Substitutions in a minibinder against a bacterial dienelactone hydrolase domain-containing protein

The starting design was a 65-residue minibinder that lay with its third strand paired against a strand of the target, a bacterial dienelactone hydrolase domain-containing protein. Every structure and effect on binding here was computed, not measured.

Target: MQVGITPDDPRDADTRAHIQPMRALLTPEAAARDANAYVGFLDEHPHVDTRRQIGTAGYCMGGALVLRTAAAVPSRIGAAVSFHGGTLATDKADSPHQLIARSKASYLIAIADNDDKQNPDDKTKLRAAFDAAGRPAEIEVYEGAQHGWCPTDSKAFHPVQAERAWGRMLALFSSALA

Starting design: VRPLRPSDFSPDPDDPDVVEVDDPGVSAPRNYVKVVELPGEDVLVLVSQLPDGTVVELFVFRVEP

This is the structural model for those sequences.
Amino acid sequence: MQVGITPDDPRDADTRAHIQPMRALLTPEAAARDANAYVGFLDEHPHVDTRRQIGTAGYCMGGALVLRTAAAVPSRIGAAVSFHGGTLATDKADSPHQLIARSKASYLIAIADNDDKQNPDDKTKLRAAFDAAGRPAEIEVYEGAQHGWCPTDSKAFHPVQAERAWGRMLALFSSALA
Amino acid sequence: VRPLRPSDFSPDPDDPDVVEVDDPGVSAPRNYVKVVELPGEDVLVLVSQLPDGTVVELFVFRVEP
Repeated sequence: MQVGITPDDPRDADTRAHIQPMRALLTPEAAARDANAYVGFLDEHPHVDTRRQIGTAGYCMGGALVLRTAAAVPSRIGAAVSFHGGTLATDKADSPHQLIARSKASYLIAIADNDDKQNPDDKTKLRAAFDAAGRPAEIEVYEGAQHGWCPTDSKAFHPVQAERAWGRMLALFSSALA
Repeated sequence: VRPLRPSDFSPDPDDPDVVEVDDPGVSAPRNYVKVVELPGEDVLVLVSQLPDGTVVELFVFRVEP
């Protein structure tokens, strides 16, 4: 059973009001500290193979977090995946796309159709940042898929495009986390 | 070894095969951290959730043989 809100679209007023206090605490500094804490905690786990790279994936607001995570722990993050992370390339100095050069990951940026229509230049800015940093990146706009299309408990869940995006993530993890 | 599925990242906390762990001391109090051990797989999945259970970030870790 899904508990609480499925934040399908952060531009929806009711969803935004629910997640706003939680989102405000995830500053760029907090994201970097938390990424190091996650990696450090699990590198002490008796079963983790610390000689192999870690893959990360994020949904909605988590899409920006994976770019920050990859920049915060570049020695350990080999793959980063954004599912419908719709504010990755902004005019702000702390925009996630500015961090790509600090990372060593390979990327999957899966973009919702409606997010692309709202900010059609984002995919171009992201491509330029990946190319300038020399980071492998798959960037795709998923036709007909709306923001929030990947989680199965989302009102926007799109089974065909979610399965396709998931398959692309698995392919990335297979090649980048070997 | 089977491909990972989206349900592997939303485990039932009452499932006896799911191991929940305490927050590893992250600075954002709204984040909950769960480590899911998937028996028969060569990975562990860390799930980072807001306090209401909303999943925001996943980490996939390889395990030692």

Binder residues V56, L58 and V60 made backbone hydrogen bonds with target Y59, A57 and G55. Nearby side chains covered the target helix bearing Y38, F41 and L42, while the binder's N-terminal loop rested on target W166 and its tail followed target H47 to D49.

Design 1 carried F9I+L58A. In the binder, loop residue F9 had touched target W166, and strand residue L58 had touched target Y59. The pair was predicted to be neutral and was set aside. I9 reached both target rings, while A58 kept only its backbone bonds, so one change may have offset the other.

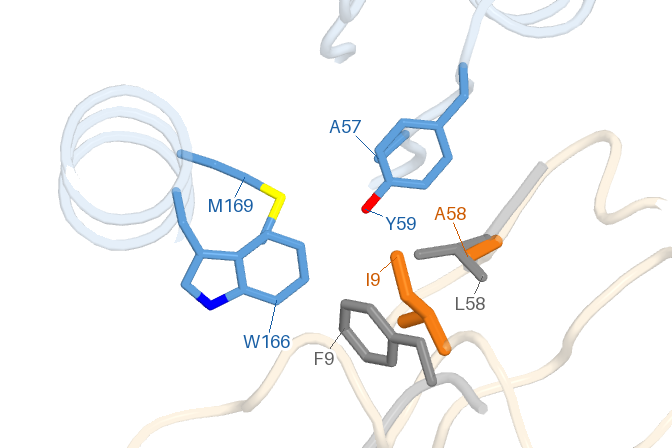
F9I+L58A near target Y59 and W166, with old side chains gray, new ones orange and target residues blue. Only one of the repeated predictions is pictured each time, with dashes for its possible hydrogen bonds; the text goes by what most predictions agree on, which may be fewer bonds.

Design 2 introduced D52Y in a loop, where the aspartate had grazed target I5 and H18. It scored level with the start, which remained the working design. The tyrosine formed a backbone bond with target Q2 and met T15 and H18, added contacts that did not explain the tie.

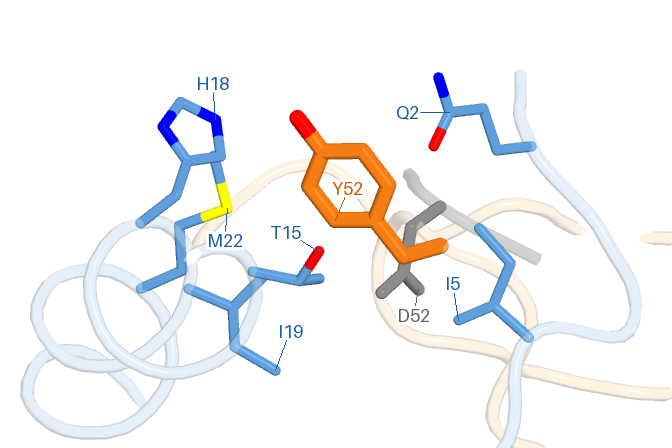
D52Y beside target Q2, T15 and H18.

Design 3 made the substitution P39D, at a loop proline with no lasting target contact. The result was a large predicted gain, and this became the working design. D39 hydrogen-bonded to target S174, and binder R62 to the backbone of target L177, although the V56 strand bond was lost. The new polar contacts probably helped, as may freeing the loop from proline's constraint.

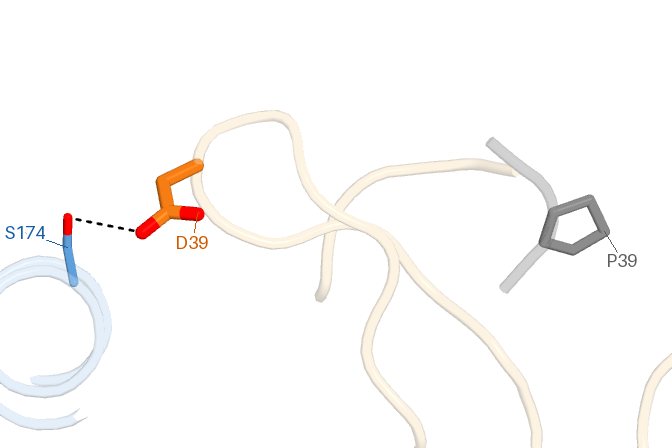
P39D near target S174, with the old binder superimposed on the new pose.

Design 4 combined S10N+V63L. Loop residue S10 had lacked a steady partner, and V63, in the tail, had rested on target H47. The pair was superior by the score and was carried forward. N10 hydrogen-bonded to target D153, while the longer leucine covered target V48 as well as H47. Either could account for the gain.

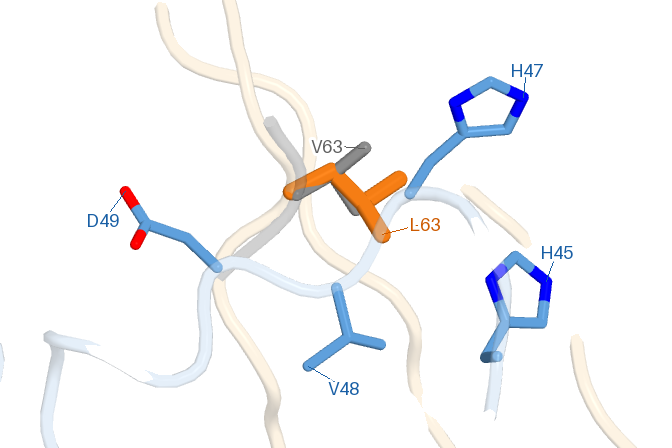
V63L beside target H47 and V48.

Design 5 brought L46E+E64R. L46, on the second strand, had lain against target Y38 and L42; E64 had bonded to the backbone of target H47 and touched D49. A predicted loss followed, and both were dropped. R64 added bonds to the backbone of target P46 and V48, but the binder shifted and gave up contacts with target H45 and M22. Placing charged E46 against hydrophobic side chains was a plausible cause, though it was not tested alone.

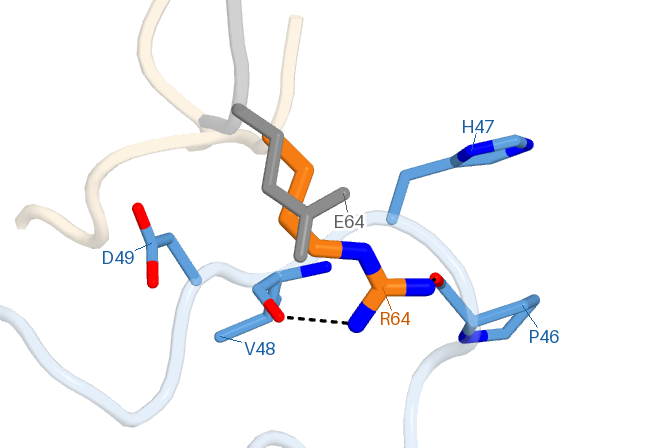
E64R alongside target P46, H47, V48 and D49.

Design 6 tested S27Y, at a loop serine that had hydrogen-bonded to target D34. It was predicted to be deleterious and was not kept. The ring lay against target L25, L26, A30 and D34, but the serine's bonds vanished and neighboring binder V26 left target Y38. This spot seemed to suit a small polar residue.

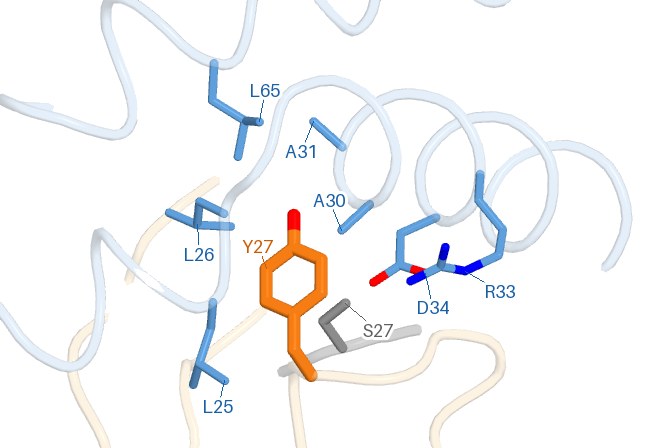
S27Y among target L25, L26, A30 and D34.

Design 7 returned to the tail with L63R, where leucine had covered target H47 and V48. The predicted loss was large, so leucine stayed. Arginine retained only the H47 contact. Since valine had also missed V48, the penalty may have come partly from putting a charge where a nonpolar side chain fitted.

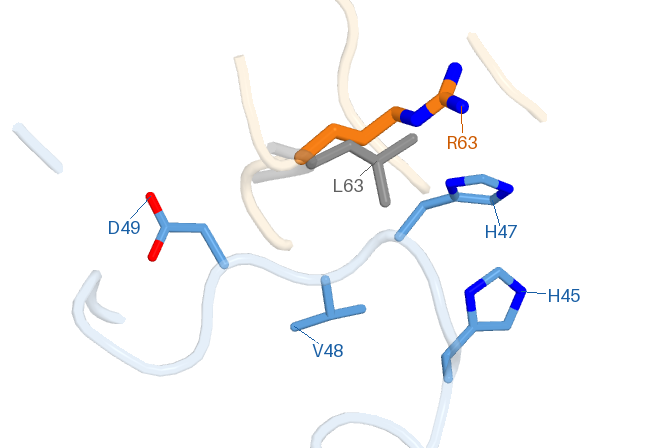
L63R beside target H47 and V48.

Design 8 changed the third strand with L58V+F61A. L58 had leaned on target A57, and F61 on target L42, V48 and I54. This pair was predicted to be beneficial and joined the working design. V58 kept its backbone bonds, and A61 touched only V48. Elsewhere, binder L4, V33 and L38 picked up target L170, F41 and F173, respectively. Less bulk perhaps let the binder settle, but neither substitution could be credited separately.

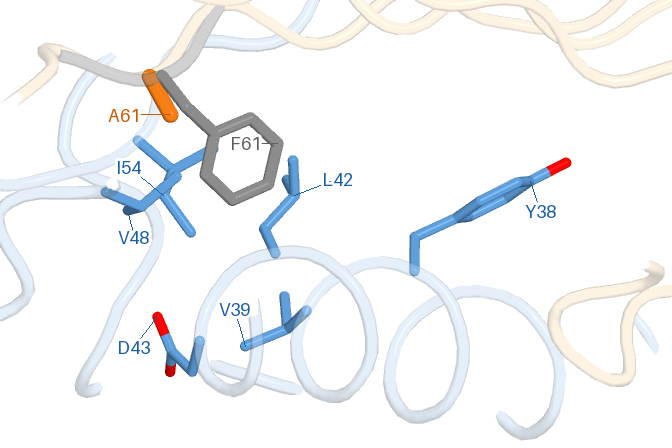
F61A near target L42, V48 and I54.

Design 9 introduced D23L, at a loop position that had held no consistent contact. It gave a predicted gain and became the working design. The leucine lay against target Y38 and F41, probably extending the nonpolar cover over these aromatic rings in a way aspartate could not.

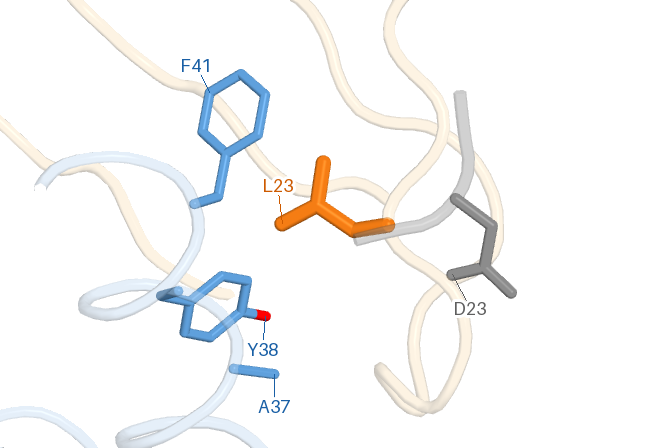
D23L beside target A37, Y38 and F41.

Design 10 altered the N-terminal loop with R5D+N10Y. R5 had brushed target W166, and N10 by then rested on target I5. The score was essentially unchanged, and neither was retained. D5 stayed peripheral, while Y10 moved to target Y59 and P151, apparently an even trade.

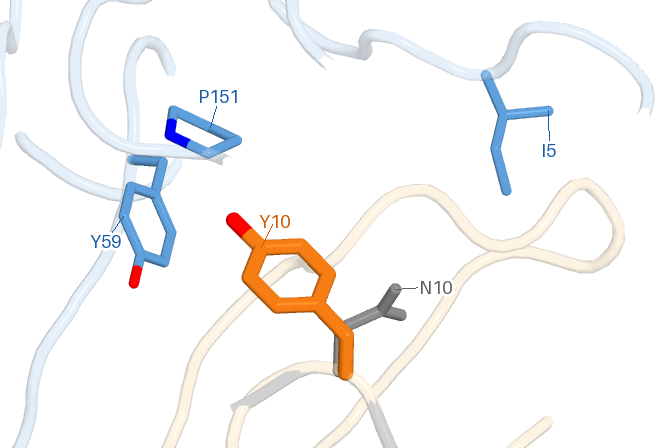
N10Y near target I5, Y59 and P151.

Design 11 tested E57Q on the third strand. The glutamate had hydrogen-bonded to target T56 and T69 and touched L65 and V66. The change was predicted to be neutral, and E57 remained. Glutamine reproduced those contacts, suggesting that the charge was dispensable.

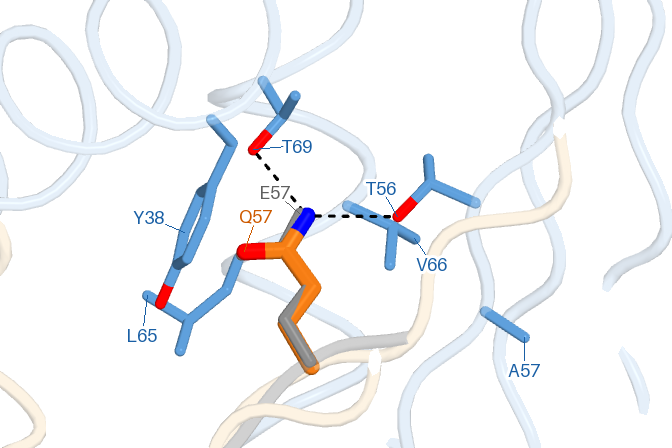
E57Q among target T56, L65, V66 and T69.

Design 12 paired T54N+F59I. Loop residue T54 had shared a backbone bond with target G4, and strand residue F59 had sat among target Y38, L42, I54, T56 and T69. Neither gain nor loss was predicted, so the working design stood. N54 lost the bond and I59 reached only Y38 and L42; new contacts from binder G25 and E57 may have compensated.

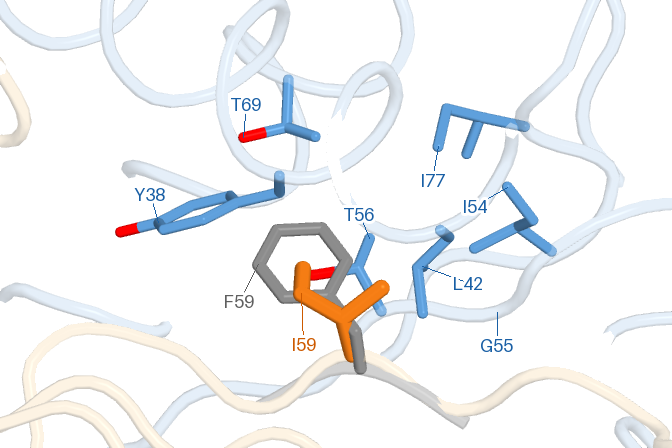
F59I near target Y38, L42, I54 and T56.

Design 13 carried E57Q+F59Q, at strand residues that had both contacted target T56 and T69. It ranked alongside the working design and was not adopted. Q57 preserved the glutamate's contacts. Q59 still touched target Y38, L42 and I54 and hydrogen-bonded to T56, possibly making up for the missing ring.

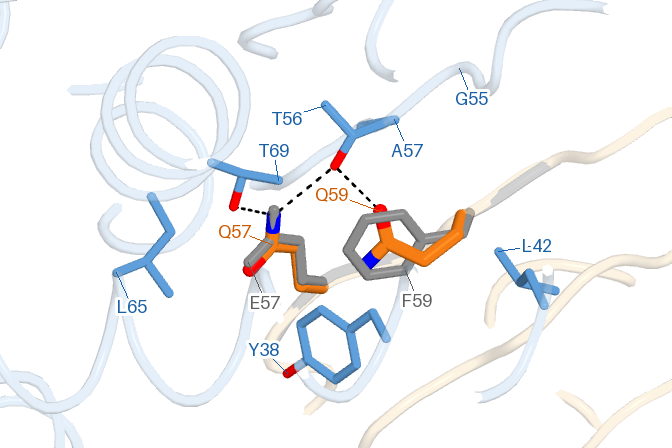
E57Q+F59Q among target Y38, L42, T56 and T69.

Design 14 combined P6L+E57Y. Loop residue P6 had rested on target W166, and E57 had bonded to target T56 and T69. The prediction was neutral, and both were left behind. L6 added target T152 and F157, while Y57 exchanged the threonine bonds for one to target D34 and contact with Y38. Gains and losses presumably balanced.

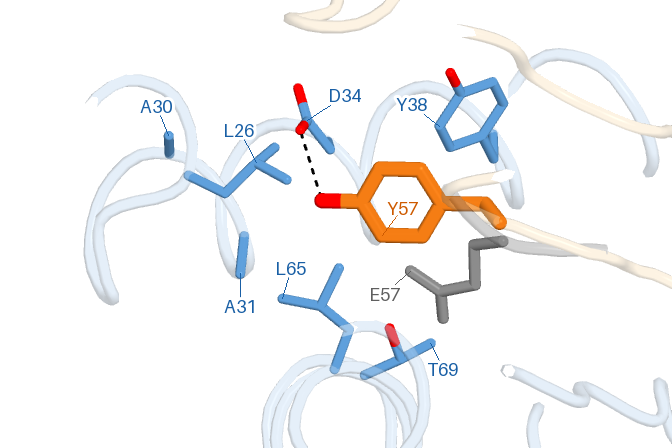
E57Y near target D34, Y38 and L65.

Design 15 brought E57S+E64Q. E57 had held the same two target threonines, and E64 had bonded to the backbone of target H47, close to the like charge of D49. The pair tied with the working design and was not kept. S57 touched only target Y38, and Q64 retained its backbone bond. Relief of repulsion might have offset the lost hydrogen bonds, or both may have mattered little.

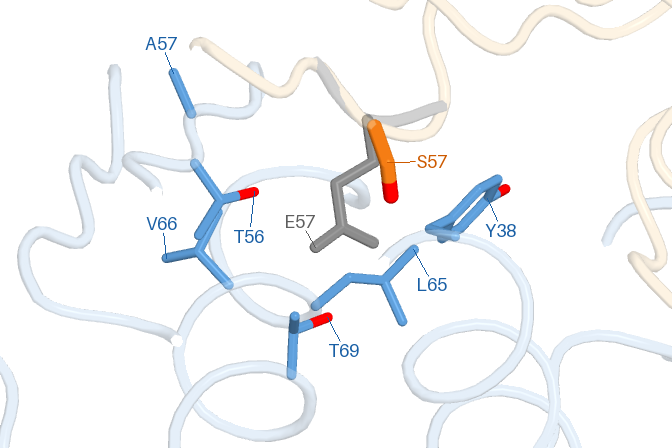
E57S near target Y38, T56 and T69.

The best overall was design 9, carrying S10N+D23L+P39D+L58V+F61A+V63L. It was far superior to the start by the score, with a confidently predicted interface.

Final design: VRPLRPSDFNPDPDDPDVVEVDLPGVSAPRNYVKVVELDGEDVLVLVSQLPDGTVVEVFVARLEP

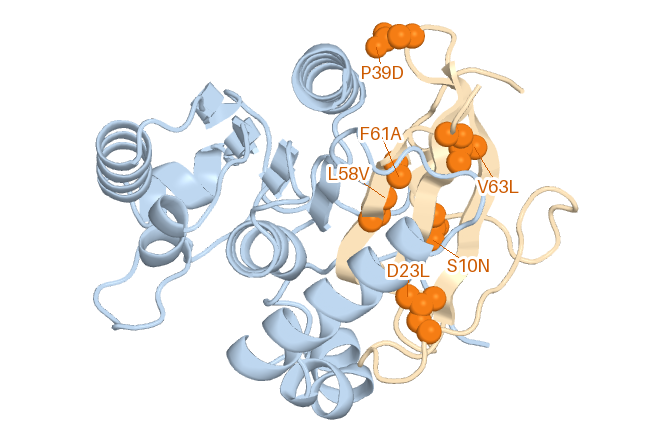
The final complex, with the target pale blue, the binder pale orange and side chains that differ from the start as orange spheres.

So what did this target want? The predictions favored a binder whose residues 58 to 64 paired through their backbone with target A57, G55, D49 and H47. Around that frame they favored leucine at binder position 23 over target Y38 and F41, aspartate at 39 beside target S174, a small hydrogen-bonding residue at 27 facing target D34, and leucine at 63 against target H47 and V48. Valine at 58 and alanine at 61 were favored as a pair. Binder positions 57 and 59 tolerated varied side chains, mostly tested alongside other substitutions, so more contact was not automatically better. The predictions argued against a bulky ring at 27, arginine at 63 and, less certainly, a charge at 46 against target Y38 and L42.